# Mutations in a nanobody against a RelE/ParE family toxin

Target, a bacterial RelE/ParE family toxin from a type II toxin-antitoxin system: MARRIIWSKNALRDKVWILDYWFKKIGTKTYSRKLNKELKLAIQNLKHFPQMGRLLENTEIRFLVVDYYQIFYNFSDTEIRILHLWDSRRNPEDLIIEN

Starting nanobody: EVQLVESGGGVVQPGRSLRLSCAASGFTISDDSMHWVRQAPGKGLEWIGNIYDDGGTDYNPSLKSLVTISRDDSTNTLYLQMNSLRAEDTAIYYCARVDQGPREYTQIYWGKGTLVTVSS

Predicted complex (target, then binder):
Amino acid sequence: MARRIIWSKNALRDKVWILDYWFKKIGTKTYSRKLNKELKLAIQNLKHFPQMGRLLENTEIRFLVVDYYQIFYNFSDTEIRILHLWDSRRNPEDLIIEN
Amino acid sequence: EVQLVESGGGVVQPGRSLRLSCAASGFTISDDSMHWVRQAPGKGLEWIGNIYDDGGTDYNPSLKSLVTISRDDSTNTLYLQMNSLRAEDTAIYYCARVDQGPREYTQIYWGKGTLVTVSS
């Protein structure tokens, strides 16, 4: 059946931080709401097609892109686990994906 | 307009081979990750494999020895070669484009599907 979506502590922190950053920067929630909606839609595709994300070499981790953000995840037969949200414009050497 | 049209399906006997085609228009097939996915009656989607923009391939480990994905850039066509077909390979076979390059959104475009029936 469809896999359930599990947000890691790190990914949930990332999402809250990103949405709060944009609310504070812009002064309204317009972009934060749009981004959150787009994240939800992209992640829903994973329930049935988790291999759609690009495989990170030598790992079981894949990612999708929404705007400038990468959504890192892995999956099993029953779960999609969202591991990190990452601004793709940052130095990739700063990215640490924890299990 | 992006279009993906699968062909080559039909009724085949067990043990035989079959090659499916996916004709793409509205984009250049080598710019994106292209996937084959199938759906058996009453079942969910099963990913078969993909070919990346650079030509590298990944396969479902359970099917890896039985399938080969290739493409012909001059005809903008994706292929799935299936060997040693079994009754459990009966399914609707879809090609899918996953547009994830330097673009800002991951988007999925699905073909209409082609039915393969393996009947003994």
């Amino acid at each position: 059946m469809a896999r359930r979506i599990i947000w890691s502590k790190n990914a949930l922190r990332d999402k809250v931080w990103i949405l709060d950053y944009w609310f504070k920067k812009i002064g309204t929630k317009t972009y934060s709401r749009k981004l959150n909606k787009e994240l939800k839609l992209a992640i829903q595709n994973l329930k049935h097609f988790p291999q759609m994300g690009r495989l990170l070499e030598n790992t079981e981790i894949r990612f999708l892109v929404v705007d400038y953000y990468q959504i890192f995840y892995n999956f099993s037969d029953t779960e999609i686990r969202i591991l990190h949200l990452w601004d793709s414009r940052r130095n990739p050497e700063d990215l640490i994906i924890e299990n | 307009e992006v279009q993906l049209v699968e062909s080559g399906g039909g009724v085949v006997q067990p043990g035989r081979s079959l090659r499916l085609s996916c004709a793409a228009s509205g984009f250049t097939i080598s710019d994106d990750s292209m996937h084959w996915v199938r759906q058996a009656p009453g079942k969910g989607l099963e990913w078969i494999g993909n070919i990346y923009d650079d030509g590298g391939t990944d396969y479902n480990p359970s099917l890896k020895s039985l399938v080969t994905i290739s493409r012909d850039d001059s005809t903008n066509t994706l292929y799935l070669q299936m060997n040693s077909l079994r009754a459990e390979d009966t399914a609707i076979y879809y090609c899918a484009r996953v547009d994830q390059g330097p673009r800002e959104y991951t988007q999925i475009y699905w073909g209409k599907g082609t039915l393969v029936t393996v009947s003994s």

The site on the toxin spanned a helical stretch bearing Glu38, Ala42 and Asn45, a loop from Phe49 to Leu55, and a strand from Arg62 to Val66 that led into Asp67 and Tyr68. In the starting design, the nanobody's His35, Val37, Trp47, Val98, Ile108 and Trp110 gathered around target Phe49, while CDR3 made backbone hydrogen bonds with target Val65 and Asp67. Residues are numbered sequentially along each chain, not by an antibody scheme.

All structures and effects on binding were computed, and none was measured. Each design was made from the best design so far and compared with it.

## Leucine in place of Val98 and glutamate in place of Gln100

The predicted effect of these two CDR3 mutations was negative. Val98 had rested against target Phe49 and Met52, and Gln100 against target Val65. The new design could not be placed reliably on the toxin. Extra bulk or a charge beside nonpolar residues might have been responsible, but the two mutations could not be separated. Neither was kept.

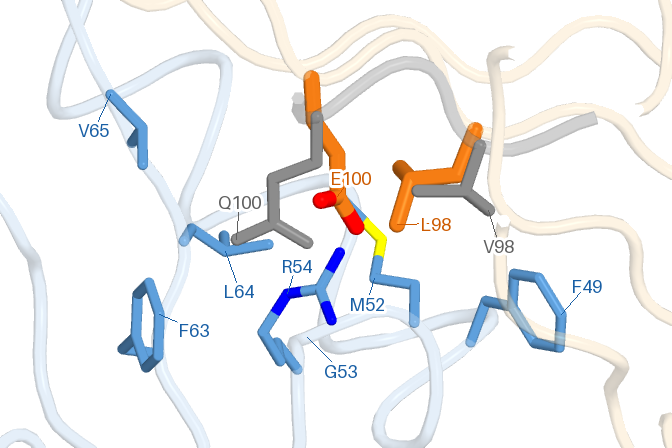
Leucine in place of Val98 and glutamate in place of Gln100 near target Phe49, Met52 and Val65, with old side chains in gray, new ones in orange and target residues in blue. Each close-up shows one of several predicted models, with close polar atoms joined by dashes; a bond that most other predictions lack is treated as absent in the text.

## Valine in place of Ile108

Valine in place of Ile108 had a neutral predicted effect. Shorter by one carbon, this CDR3 side chain no longer reached target Asn45 but still met Phe49 and Met52, suggesting that the hydrophobic contacts mattered more. Ile108 stayed.

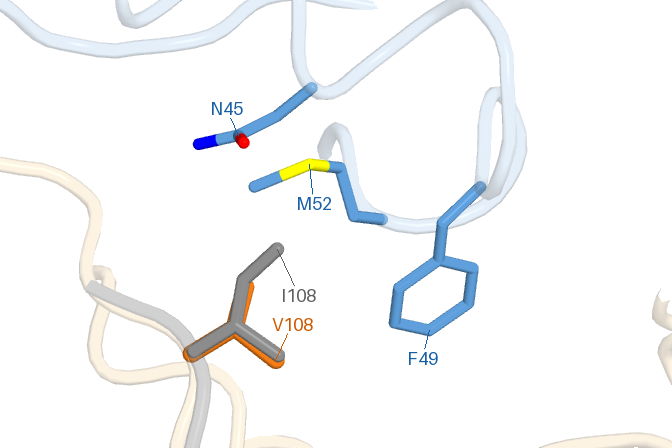
Valine in place of Ile108, with target Asn45, Phe49 and Met52.

## Isoleucine in place of Gln100

With isoleucine in place of Gln100, the predicted effect was negligible. Both side chains lay against target Val65, and making that contact more hydrophobic brought no evident gain. The starting design remained the best so far.

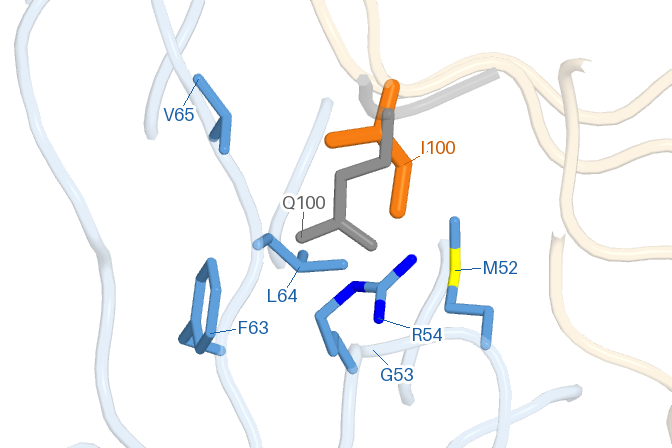
Isoleucine in place of Gln100, near target Arg54, Leu64 and Val65.

## Glutamate in place of Asp58 and arginine in place of Gln107

Together, these mutations had a strongly positive predicted effect. In CDR2, Asp58 had only grazed target Leu55. Glutamate, carrying the same charge one methylene farther out, settled against Leu55 and formed a salt bridge with target Arg62. Position 107 in CDR3 had no lasting contact with the toxin before or after. The contacts pointed toward Glu58, but neither mutation was tried alone, so the gain belonged to the pair. Both were carried forward.

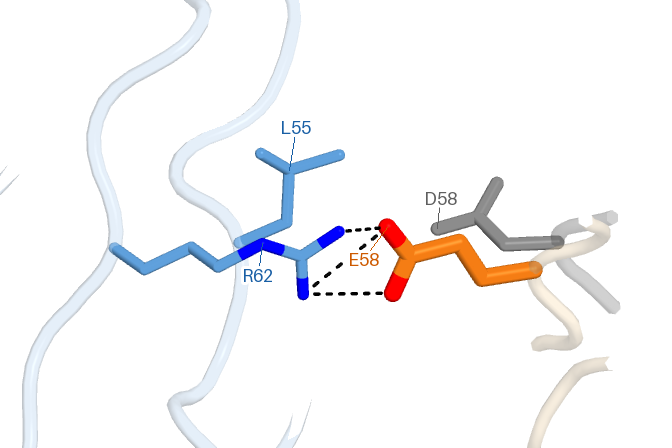
Glutamate in place of Asp58, with target Leu55 and Arg62.

## Histidine in place of Tyr52

The predicted effect was negative for histidine in place of Tyr52. This CDR2 tyrosine had lain against target Arg54 and hydrogen-bonded to the backbone of target Leu55. Histidine lost the bond and only brushed Arg54, probably because its smaller ring lacked the reach. Tyrosine was retained.

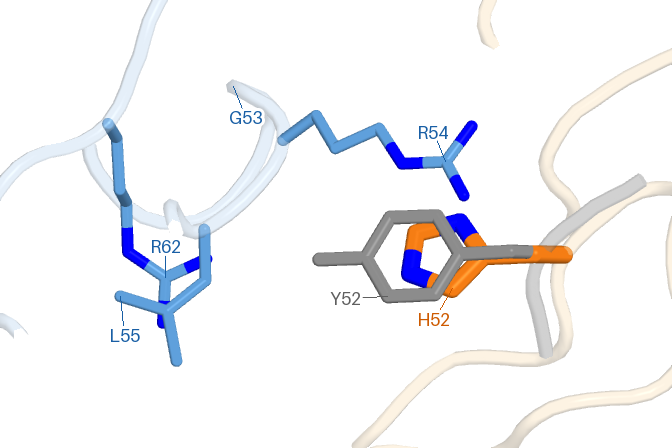
Histidine in place of Tyr52, near target Arg54, Leu55 and Arg62.

## Methionine in place of Val98

Methionine in place of Val98 produced a strongly negative predicted effect. Valine had fitted against target Phe49 and Met52, whereas the mutant gave no dependable model of the complex. Both residues are hydrophobic, so a likely explanation was that the longer chain did not fit the space. The mutation was dropped.

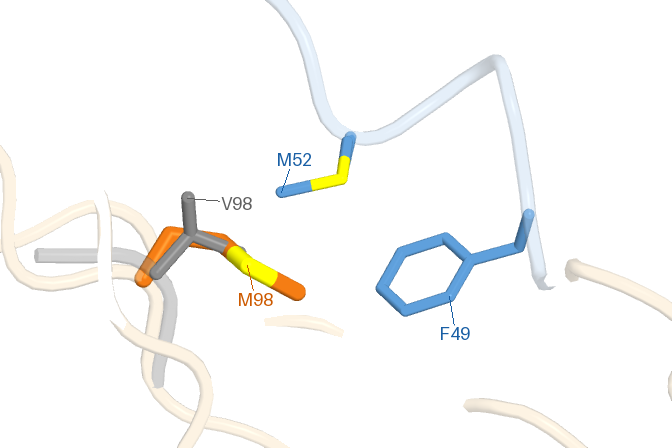
Methionine in place of Val98, with target Phe49 and Met52.

## Tyrosine in place of Pro102

For tyrosine in place of Pro102, the predicted effect was neutral. The CDR3 proline had made only glancing contact with target Val65 and Asp67, and the larger aromatic ring found no steady partner. There was apparently little to lose here, and Pro102 stayed.

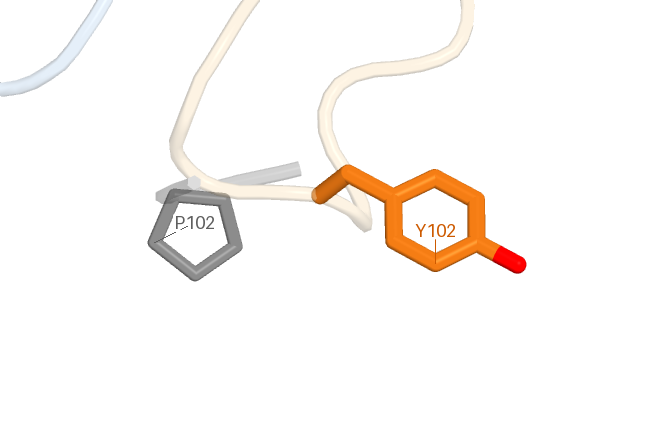
Tyrosine in place of Pro102, with the old nanobody laid onto the new pose and no target residue close enough to be drawn.

## Serine in place of Tyr105

Serine in place of Tyr105 had a positive predicted effect. In the best design so far, this CDR3 tyrosine had simply leaned on target Glu38. Serine hydrogen-bonded both to Glu38 and to the backbone of target Asp67. A hydroxyl held close to the main chain seemed to suit this polar spot better than one at the end of a bulky ring. Ser105 was carried forward.

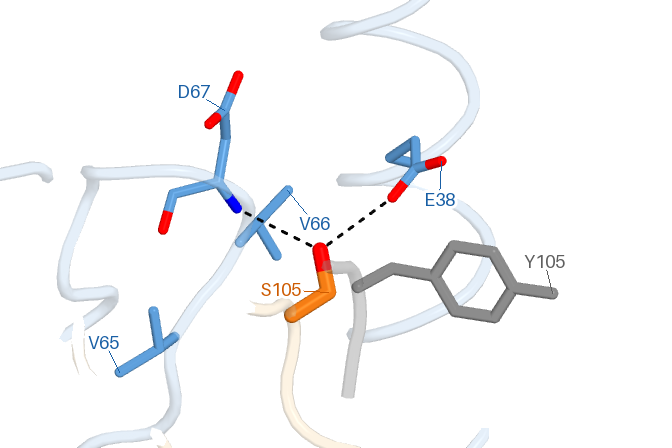
Serine in place of Tyr105, with target Glu38, Val65, Val66 and Asp67.

## Glycine in place of Thr106

With glycine in place of Thr106, the predicted effect was negative. Threonine had contacted target Leu64 and hydrogen-bonded to the backbone of target Val65 through both its main chain and its side chain. Glycine only skimmed target Asn45, Met52 and Val65, although the nanobody's His35 gained contact with Met52. Removing the side chain probably left a gap and loosened CDR3. The mutation was not kept.

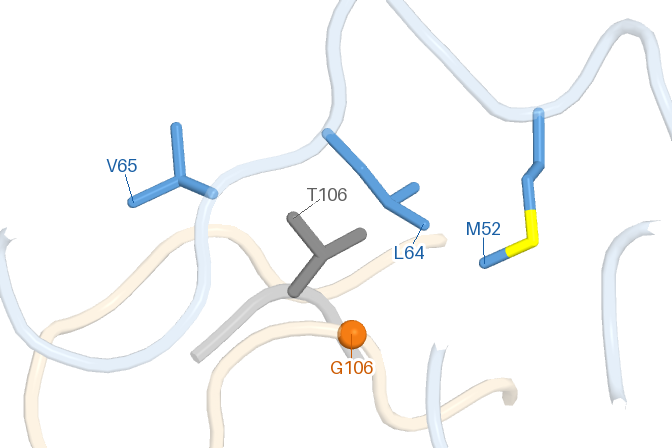
Glycine in place of Thr106, with target Met52, Leu64 and Val65.

## Aspartate in place of Tyr52

Aspartate in place of Tyr52 gave a negative predicted effect. The contact with target Arg54 and the hydrogen bond to the target's Leu55 backbone disappeared, and the nanobody's Glu58 also came away from Leu55. An acid might have paired with the arginine, but this one made no steady contact. As with histidine, the missing feature seemed to be tyrosine's long, hydroxyl-tipped ring. Tyr52 stayed.

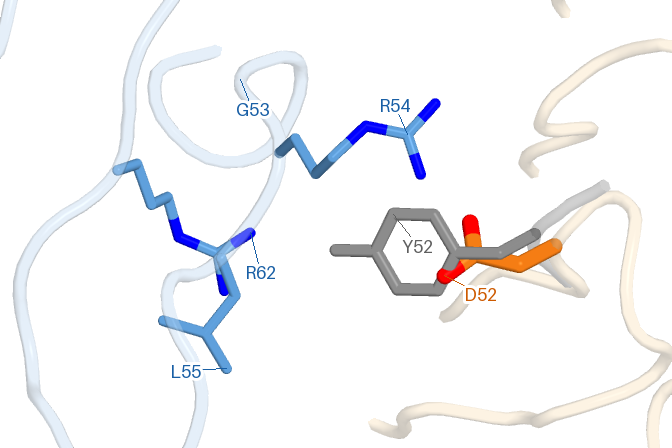
Aspartate in place of Tyr52, near target Arg54, Leu55 and Arg62.

## Valine in place of Asp53

The predicted effect of valine in place of Asp53 was strongly negative. This CDR2 aspartate had formed a salt bridge with target Arg54, which a nonpolar side chain could not replace. The loss spread to neighbouring nanobody residues: Tyr52 let go of target Arg54 and Leu55, and Glu58 no longer lay against Leu55. The salt bridge may therefore have helped position CDR2 as a whole. Aspartate was retained.

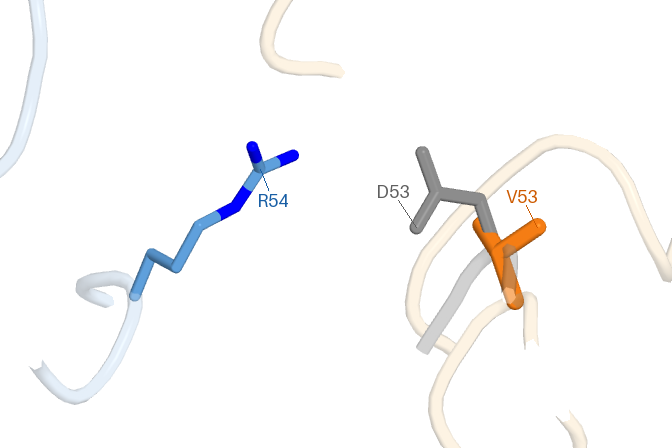
Valine in place of Asp53, with target Arg54.

## Arginine in place of Thr106 and histidine in place of Ile108

This pair had a strongly negative predicted effect. Thr106 had engaged the target strand at Leu64 and Val65, and Ile108 had covered target Asn45, Phe49 and Met52. No trustworthy arrangement emerged for the mutant. A long charged chain and a polar ring plausibly suited this largely hydrophobic surface poorly, though neither could be blamed alone. Both were discarded.

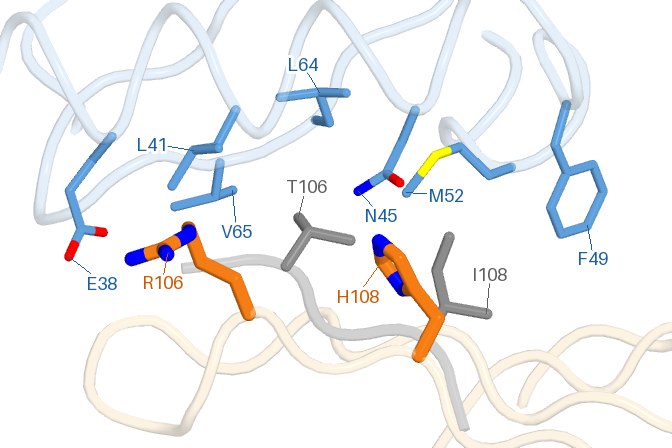
Arginine in place of Thr106 and histidine in place of Ile108, laid onto the earlier design's pose near target Asn45, Phe49, Met52, Leu64 and Val65.

## Glutamine in place of Asp53

For glutamine in place of Asp53, the predicted effect was large and negative. Glutamine, polar but uncharged, kept only a faint contact with target Arg54 where the salt bridge had been. Taken with the valine result, this suggested that the position needed the negative charge and that polarity alone was insufficient. Asp53 stayed.

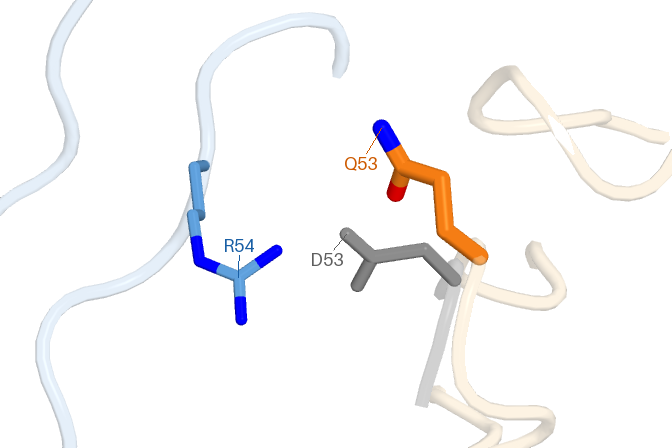
Glutamine in place of Asp53, with target Arg54.

## Histidine in place of Pro102

Histidine in place of Pro102 had essentially no predicted effect. Proline had lightly touched target Asp67, Tyr68 and Ser88, and histidine made no persistent contact. The nanobody's Gln100 also lost its contact with target Val65, at no evident cost. Position 102 again looked tolerant, and the best design so far was unchanged.

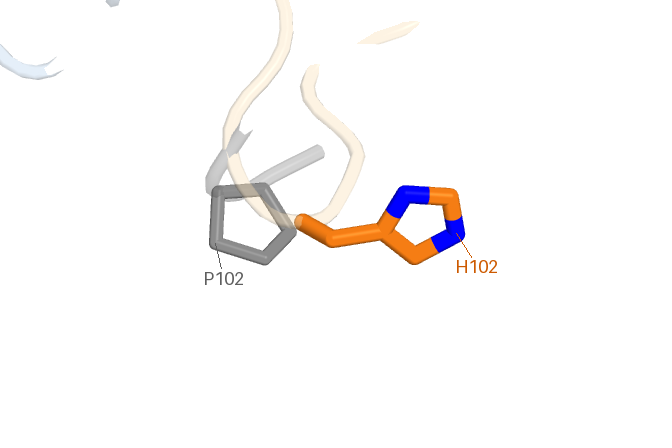
Histidine in place of Pro102, with no target residue close enough to be drawn.

## Leucine in place of His35

A strongly negative predicted effect followed from leucine in place of His35. This CDR1 histidine had sat against target Phe49, and the mutant's position on the toxin was too uncertain to read contacts from. Leucine often pairs well with phenylalanine, so the result suggested a need for histidine's flat ring or its polar nitrogens. Histidine was retained.

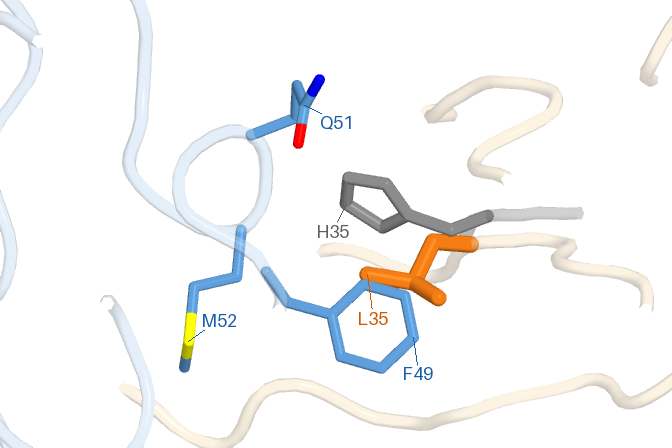
Leucine in place of His35, with target Phe49, Gln51 and Met52.

## Leucine in place of Thr106

The predicted effect of leucine in place of Thr106 was positive. Leucine gave up threonine's hydrogen bonds to target Val65, but kept the contact with target Leu64 and reached Ala42 and Met52 as well. Elsewhere in the nanobody, Gln100 gained a hydrogen bond to the target's Val65 backbone, His35 met target Met52, and Pro102 met target Tyr68. In exchange, Trp47 left target Phe49, and Ser105 lost its bond to target Asp67.

Filling the hydrophobic space between helix, loop and strand apparently outweighed the losses, a reading consistent with the result for glycine. Leu106 was carried forward.

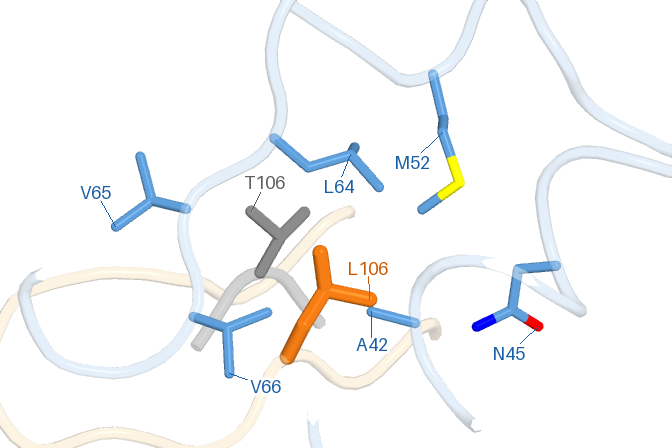
Leucine in place of Thr106, with target Ala42, Met52, Leu64 and Val65.

## Isoleucine in place of Gln100, revisited

This time, isoleucine in place of Gln100 had a strongly negative predicted effect. Glutamine now supplied a hydrogen bond to the target's Val65 backbone, which isoleucine's side chain could not make, and the new residue merely grazed target Arg54 and Val65. Other CDR3 contacts shifted too. Arg103 left target Tyr68 and took over Glu104's backbone bond with target Asp67, while Glu104 formed a salt bridge with target Lys34.

The same mutation had been neutral when the nanobody's Thr106 bonded to the strand. With leucine there, that role had probably passed to Gln100, which was retained.

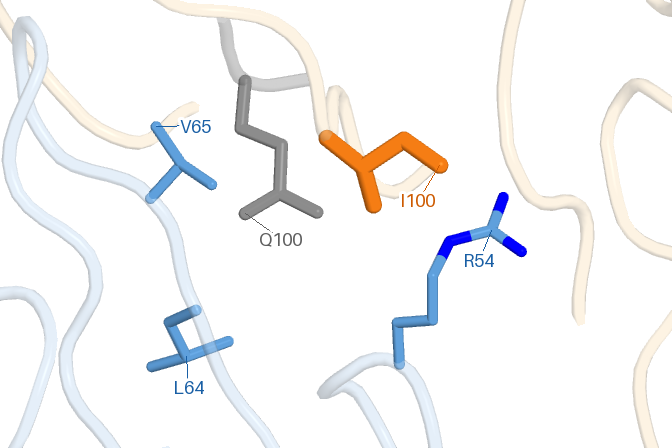
Isoleucine in place of Gln100, with target Arg54, Leu64 and Val65.

## Valine in place of His35

With valine in place of His35, the predicted effect was strongly negative. Histidine by now touched both target Phe49 and Met52, and the mutant yielded no reliable complex. Two aliphatic residues of different sizes had fared alike, supporting the inference that hydrophobicity could not stand in for the imidazole ring. His35 stayed.

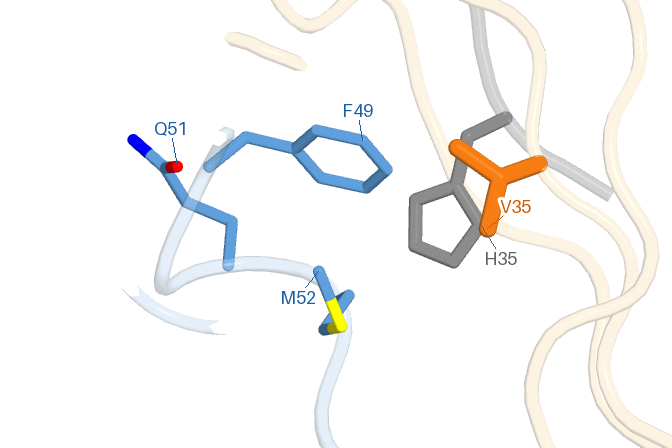
Valine in place of His35, with target Phe49, Gln51 and Met52.

## Methionine in place of Val98, revisited

Methionine in place of Val98 again had a strongly negative predicted effect. Valine's contact had narrowed to target Met52, yet the methionine design still could not be positioned with any certainty. The intervening mutations had apparently opened no room for a longer chain, and valine was kept.

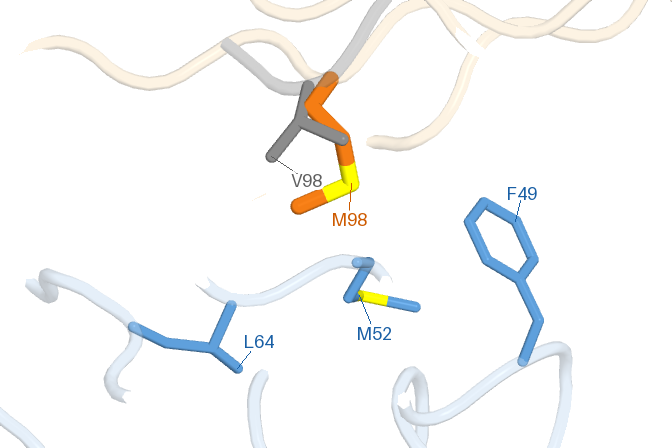
Methionine in place of Val98, with target Phe49, Met52 and Leu64.

## The best design overall

Final nanobody: EVQLVESGGGVVQPGRSLRLSCAASGFTISDDSMHWVRQAPGKGLEWIGNIYDDGGTEYNPSLKSLVTISRDDSTNTLYLQMNSLRAEDTAIYYCARVDQGPRESLRIYWGKGTLVTVSS

This design carried glutamate in place of Asp58, serine in place of Tyr105, leucine in place of Thr106 and arginine in place of Gln107. Relative to the start, their combined predicted effect was strongly positive, and the interface was modelled with confidence.

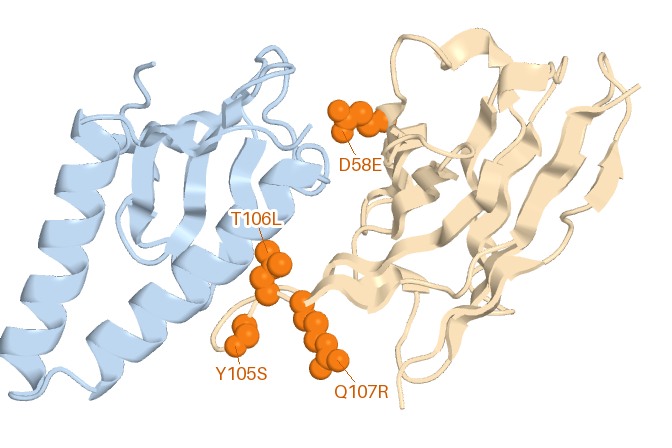
The whole final complex, with the target in pale blue, the nanobody in pale orange and the side chains that differ from the start as orange spheres.

## What this target wants from a binder

Around target Phe49 and Met52, the predictions favored a close, largely hydrophobic fit. The nanobody did best with histidine at 35, compact valine at 98, isoleucine or valine at 108, and a leucine at 106 that also reached target Ala42 and Leu64. Framework Val37, Trp47 and Trp110 completed this patch but were never varied.

At the target's arginines, the predictions favored acidic CDR2 residues: Asp53 for target Arg54, and Glu58, tested only alongside nanobody Arg107, for target Arg62. Tyrosine at nanobody position 52 supplied both a ring against Arg54 and a bond to the target's Leu55 backbone. In CDR3, they favored a small hydroxyl at 105 facing target Glu38, and a hydrogen-bonding partner for the target's Val65 backbone, which was Gln100 once position 106 held leucine.

Nanobody position 102 tolerated the replacements tried without benefiting from them. The predictions argued against aliphatic residues at 35, shorter side chains at 52, loss of the charge at 53, longer chains at 98, glycine at 106, and arginine at 106 combined with histidine at 108. They also argued against a nonpolar residue at 100 when that side chain was the one hydrogen-bonding to the target strand.